Client: The target is an Rrf2 family transcriptional regulator from Enterobacteriaceae: MMKDNSGSQRASVAVMVMIKFVKQYTGKPISLRQLSKETVSLSYLEQIFRYLRESSLVKATRGPGGGYIPTKENYSVGDIVRAMKCSGLYTQHVILAALDNISLTSLQEDTNYQLSAIE

The starting minibinder is: MTEEELFKKYKPKLKKILGDFASDDSIDFYLKLHYELIKSNPKAYDIFLKHIEDIKKDVERRRQ

Computed backbone of the complex, before any changes:
Amino acid sequence: MMKDNSGSQRASVAVMVMIKFVKQYTGKPISLRQLSKETVSLSYLEQIFRYLRESSLVKATRGPGGGYIPTKENYSVGDIVRAMKCSGLYTQHVILAALDNISLTSLQEDTNYQLSAIE
Amino acid sequence: MTEEELFKKYKPKLKKILGDFASDDSIDFYLKLHYELIKSNPKAYDIFLKHIEDIKKDVERRRQ
Repeated sequence: MMKDNSGSQRASVAVMVMIKFVKQYTGKPISLRQLSKETVSLSYLEQIFRYLRESSLVKATRGPGGGYIPTKENYSVGDIVRAMKCSGLYTQHVILAALDNISLTSLQEDTNYQLSAIE
Repeated sequence: MTEEELFKKYKPKLKKILGDFASDDSIDFYLKLHYELIKSNPKAYDIFLKHIEDIKKDVERRRQ
């Protein structure tokens, strides 16, 4: 089992995890154990959320009922990619600028699926 | 749509659009990221198509 693009896989998983996290958030912290029921293993979530916390995209809360809370109302795919420390591609500012234009909210929207013409 | 089909269709377009602004590896990363998003949520395909056009406009502006 060899994967030669683990950075992009980690980033895509993190985006999907954050979509679920934001969707589940009702104003109360969400534990990683709770989130793992719908996403990926607890161990992998701990890794992802360490990166997110270090980038100030989420904030940890302690004690009973503790977990994570978001620090922003809206996230972009670029925010997440930047946090995942995909260093070989982190410096490609045109790519990151494009990813900053994709909000996680747009990936959640219940919109009619349509193919747009791109000449 | 498979990963191979997505790359075959869109990597040449992105290489033409981006030229020297992005390496092959960064284009591969971008496409693999979008493939995974589309696999998880098919409506992400329309978002991907729109953002290719945004990249094209951004590059055109930067080349001015």

Consultant: All structures and outcomes here are computed predictions, and none has been confirmed by experiment.

Client: If I introduce S to A at position 26, does predicted binding go down?

Consultant: No, it goes up, and this mutant becomes the incumbent. Both side chains rest against the target's Q92 from the binder's second helix. Alanine may suit a helix better, with no hydroxyl to satisfy.

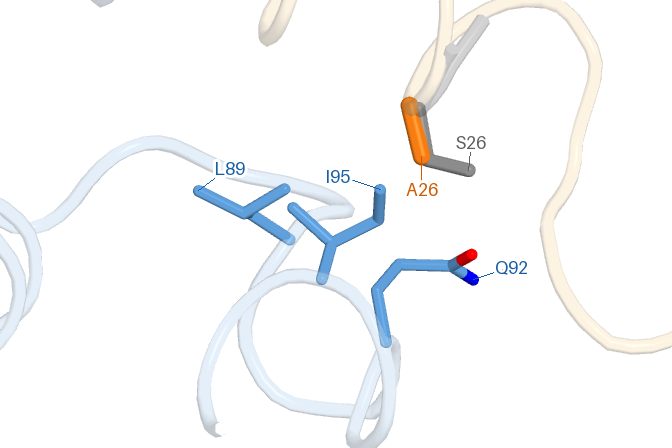
S to A at position 26 near target L89, Q92 and I95, with the old side chain gray, the new orange and the target blue. Each close-up shows one of several predicted models, with close polar atoms joined by dashes; the discussion ignores those that don't recur across predictions.

Client: Is A to S at position 22 a predicted improvement or a regression over the incumbent?

Consultant: A regression. The loop alanine only grazes target Q92 and I95, while serine hydrogen-bonds to Q92. That bond may not repay the cost of taking a hydroxyl out of water.

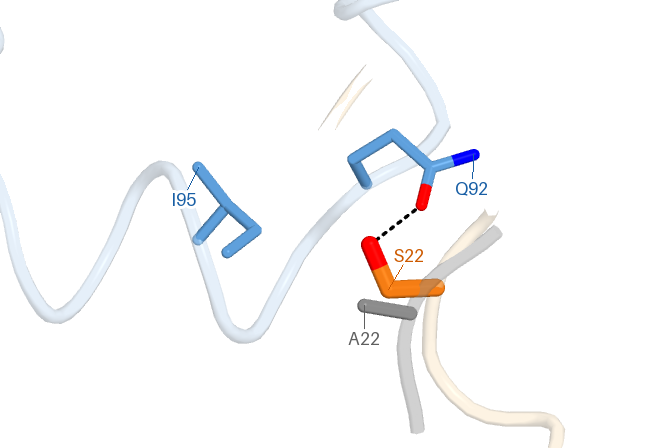
A to S at position 22, with target Q92 and I95.

Client: Is A to M at position 44 expected to bind more tightly or more loosely?

Consultant: Neither, so the incumbent stays. Methionine settles against target L107, which alanine hardly reaches. But binder N41 loses its hydrogen bond to that residue's backbone, and binder I47 leaves target I102, so the changes may cancel.

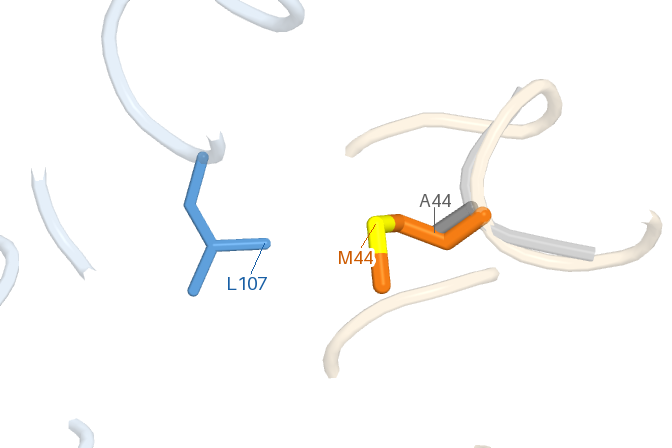
A to M at position 44 beside target L107, with the old binder superimposed on the new pose.

Client: Does the mutant with H to Y at position 34 bind more tightly in the model?

Consultant: No, less tightly. Histidine skims target L99 and I102, and tyrosine makes fuller contact with I102. The contacts don't explain the drop.

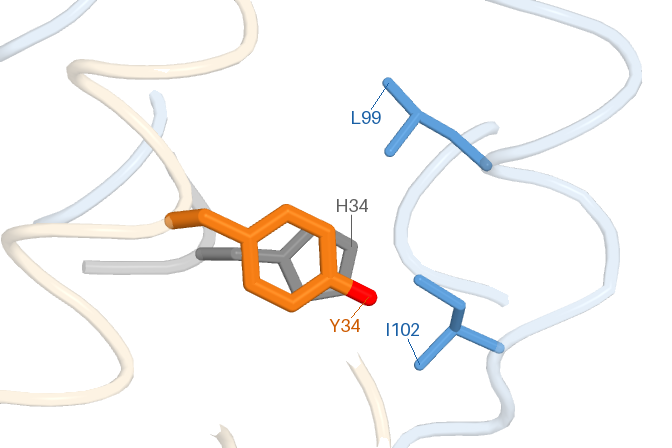
H to Y at position 34, with target L99 and I102.

Client: Assume L to M at position 33. Is binding predicted to drop?

Consultant: Yes. Both touch target A11 and S12, but methionine gives up L99 for V15 and V77. Branched leucine probably fits this largely nonpolar patch better than a flexible chain does.

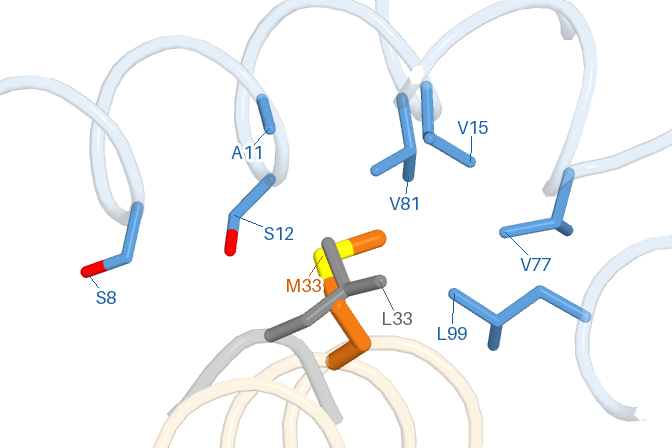
L to M at position 33, with target residues including A11, S12, V15, V77 and L99.

Client: Does A to N at position 26 cost us any predicted binding?

Consultant: Yes, some is lost. Asparagine still meets target Q92 and adds a hydrogen bond to the backbone of target Y90. However, binder S23 loses its backbone bond to Q92, and binder F29 shifts from target L89 to Y90. Small, nonpolar alanine seems the better fit.

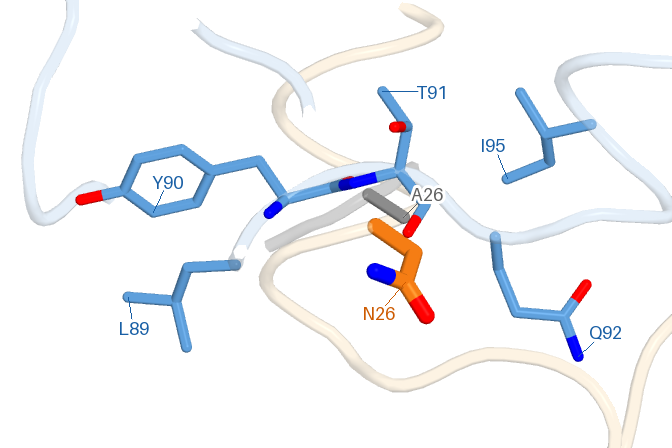
A to N at position 26, with target residues including L89, Y90 and Q92.

Client: If I introduce F to Y at position 29, does computed binding go down?

Consultant: Yes, it drops. Phenylalanine nestles among target G7, S8, A11, V81, C86 and L89. Tyrosine loses A11, although binder H51 gains a hydrogen bond to the backbone of target L99. The added hydroxyl probably sits poorly in this mostly nonpolar pocket.

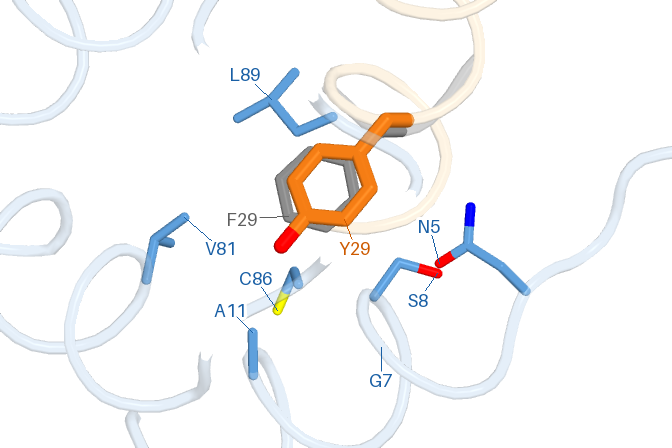
F to Y at position 29, with target residues including A11, V81, C86 and L89.

Client: Is F to H at position 21 an improvement or a regression in the predictions?

Consultant: A regression. Either ring lies against target V94 from the binder's loop, but the more polar histidine is presumably a poorer partner for valine.

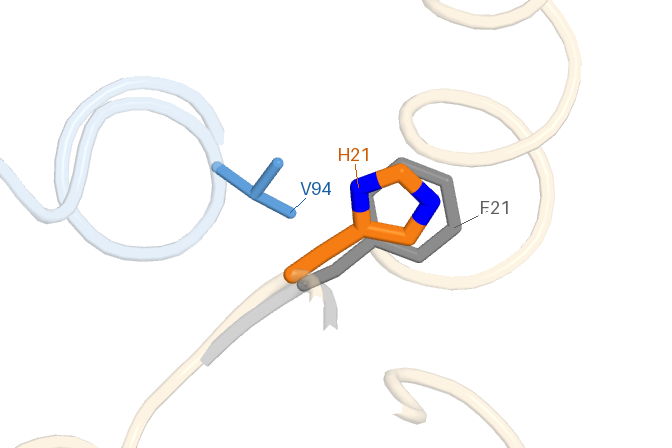
F to H at position 21, with target V94.

Client: Should we expect tighter or looser binding from E to Q at position 36?

Consultant: Neither; the mutant is predicted to bind about as well, and E36 stays. Both residues touch target S12, suggesting that the charge matters little.

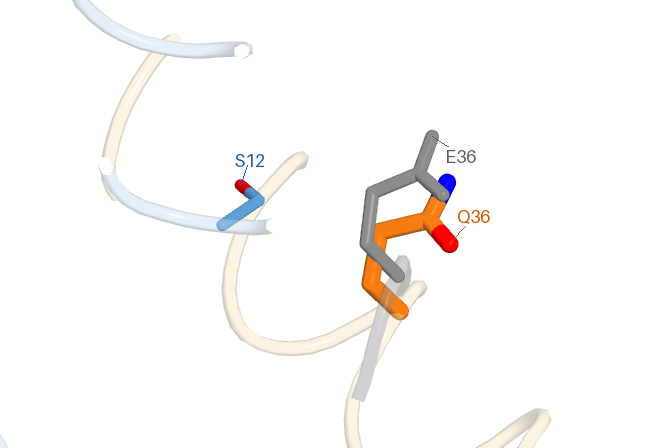
E to Q at position 36, with target S12.

Client: Does F to H at position 29 give tighter modelled binding than the incumbent?

Consultant: No, looser. Histidine keeps target C86 and L89 and picks up G88, but loses G7, S8, A11 and V81. The backbone bond from binder S23 to target Q92 also goes. A smaller, polar ring apparently cannot fill the pocket.

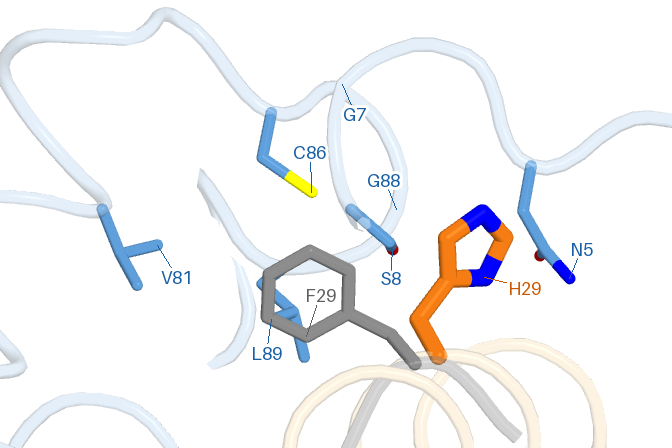
F to H at position 29, with target residues including V81, C86, G88 and L89.

Client: Assume S to A at position 40. Is binding predicted to fall?

Consultant: No, it's predicted to rise, making this the incumbent. Serine only brushes target M16, whereas alanine sits against M16 and Y113. Binder N41 trades its bond to the backbone of target L107 for contact with T111 and Y113. A nonpolar side chain likely suits the methionine surface.

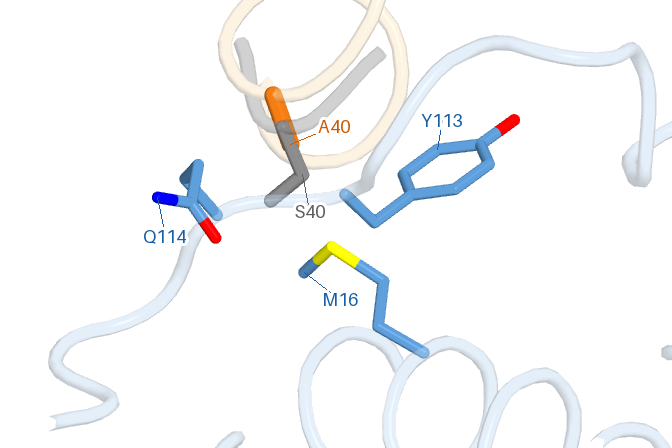
S to A at position 40, with target M16, Y113 and Q114.

Client: With A40 in place, does F to Y at position 29 cost any predicted binding?

Consultant: Yes, a great deal. Tyrosine again loses target A11. Elsewhere, binder A22 leaves target I95, binder I47 moves from L107 to S106, and binder N41 swaps T111 for its earlier bond to L107. The hydroxyl again looks unwelcome, though why the penalty is larger is unclear.

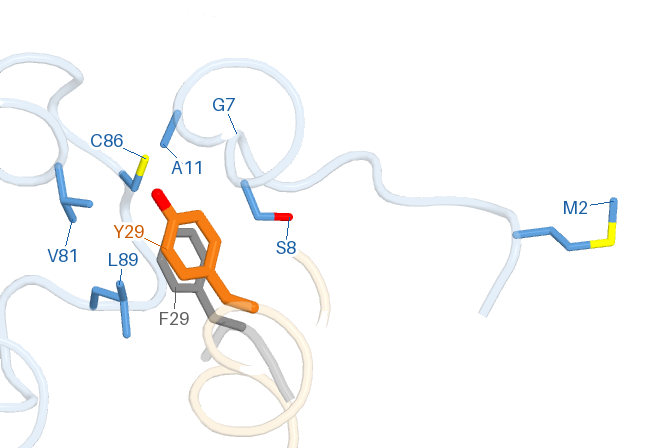
F to Y at position 29, with target residues including G7, S8, A11 and V81.

Client: If I introduce A to K at position 40, does predicted binding go down?

Consultant: Yes, it falls. Lysine keeps target M16 and reaches I118, but both it and binder N41 lose target Y113. Placing a charge among nonpolar side chains may be the cost.

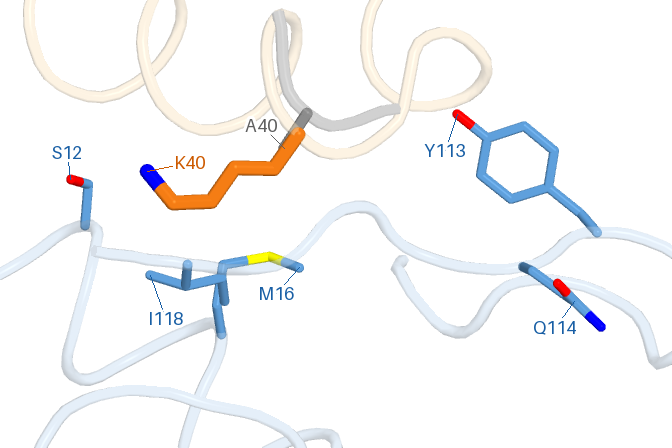
A to K at position 40, with target residues including M16, Y113 and I118.

Client: Is H to N at position 51 a computed improvement or a regression?

Consultant: A large improvement, and the new incumbent. Histidine in the binder's third helix leans on target N101 and I102. Asparagine keeps I102, touches A98 and hydrogen-bonds to its backbone. Binder D54 also gains a hydrogen bond to target N101, and binder I47 meets S106, though binder N41 leaves T111. The compact amide plausibly lets the helices seat together better.

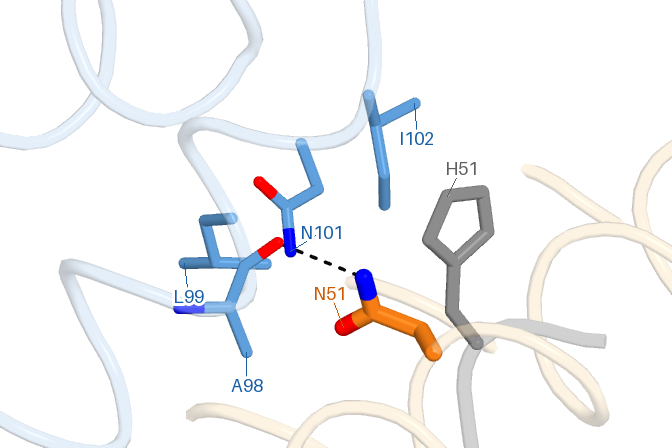
H to N at position 51, with target A98, L99, N101 and I102.

Client: Is A to M at position 40 predicted to bind more tightly or more loosely?

Consultant: About as well, so alanine stays. Methionine keeps target M16 and exchanges Y113 for S12, while binder K43 meets target D110. Bulk seems tolerable here when uncharged.

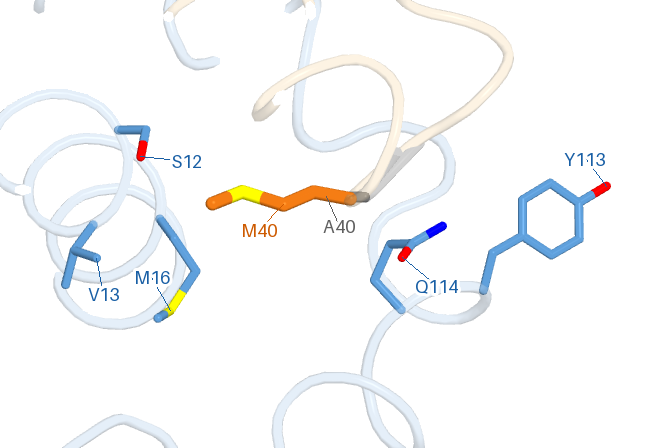
A to M at position 40, with target residues including S12, M16 and Y113.

Client: Does S to D at position 23 tighten binding in the model?

Consultant: No, it holds level, and serine stays. Aspartate keeps the loop's backbone hydrogen bond to target Q92 and adds another through its side chain. Binder A40 loses target M16, which may offset any gain.

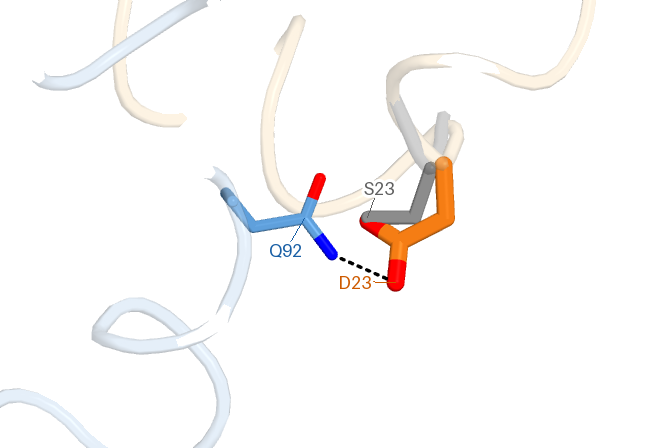
S to D at position 23, with target Q92.

Client: Assume N to P at position 51. Is binding predicted to drop?

Consultant: Yes, sharply. Proline keeps target I102 but loses both the contact and the hydrogen bond with A98, and binder K32 leaves target S8. Proline cannot donate a hydrogen bond and probably distorts the helix too.

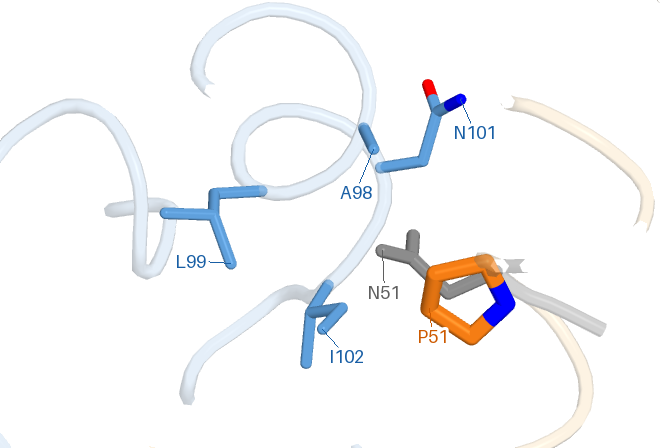
N to P at position 51, with target A98, L99, N101 and I102.

Client: Does A to V at position 40 cost anything in expected binding?

Consultant: No, binding holds, and the incumbent is unchanged. Valine keeps target M16 without Y113, suggesting that nonpolar character matters more than reaching the tyrosine.

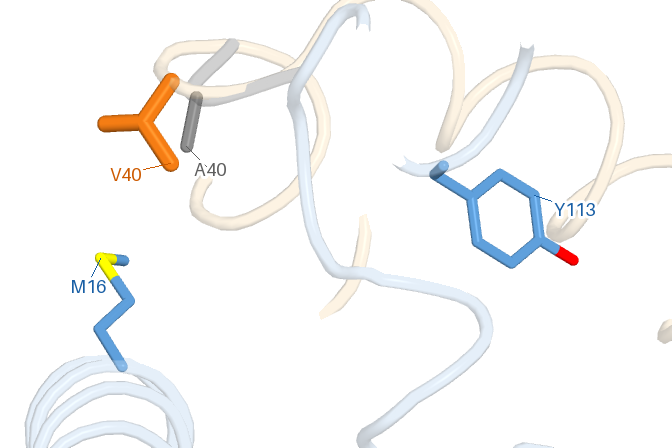
A to V at position 40, with target M16 and Y113.

Client: If I introduce F to M at position 21, does predicted binding go down?

Consultant: No, it holds steady, and F21 stays. Methionine covers target V94 as phenylalanine does. Given the histidine result, the position seems to need hydrophobicity more than a ring.

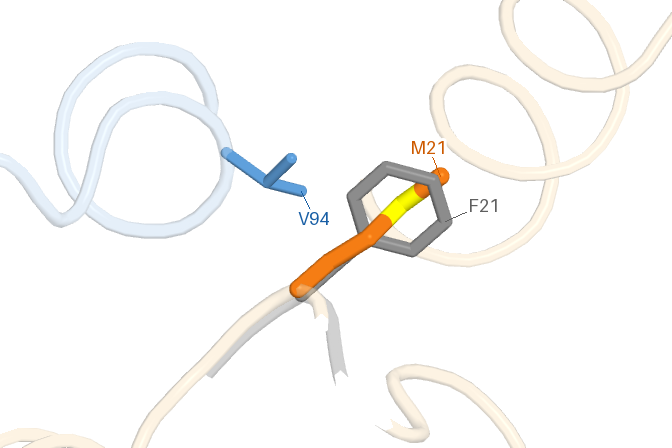
F to M at position 21, with target V94.

Client: Which design comes out best overall?

Consultant: The one carrying S to A at positions 26 and 40 and H to N at position 51. It is predicted to bind far better than the start, with a confidently modelled interface: MTEEELFKKYKPKLKKILGDFASDDAIDFYLKLHYELIKANPKAYDIFLKNIEDIKKDVERRRQ

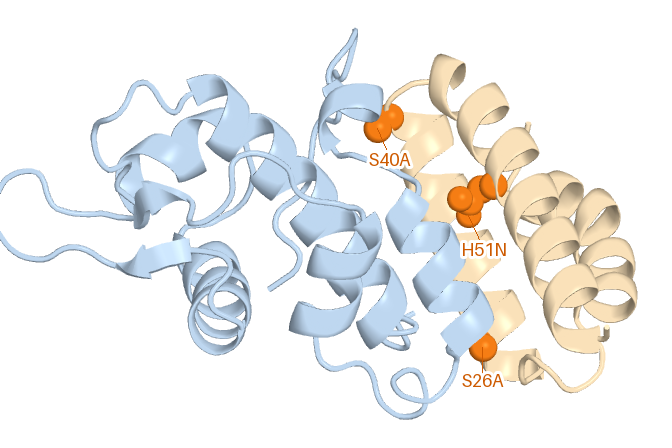
The final complex, with the target pale blue, the binder pale orange and the side chains that differ from the start as orange spheres.

Client: What does this target want from a binder?

Consultant: The predictions favor a nonpolar core: binder F29 in the pocket around target A11, V81, C86 and L89, binder L33 against A11, S12 and L99, and phenylalanine or methionine at position 21 over V94. Binder Y30, L37 and I47 add packing, though no replacement tests them.

Around that core, they favor alanine at position 26 beside target Q92, a nonpolar residue at 40 against M16, and asparagine at 51 bonding to the backbone of A98. Binder positions 23, 36 and 44 tolerate the replacements tried.

They disfavor histidine at 21 or 29, tyrosine at 29 or 34, methionine at 33, lysine at 40 and proline at 51. Serine at 22 and asparagine at 26 also lower predicted binding despite new hydrogen bonds, so an added bond appears to help only when the surrounding fit suits it.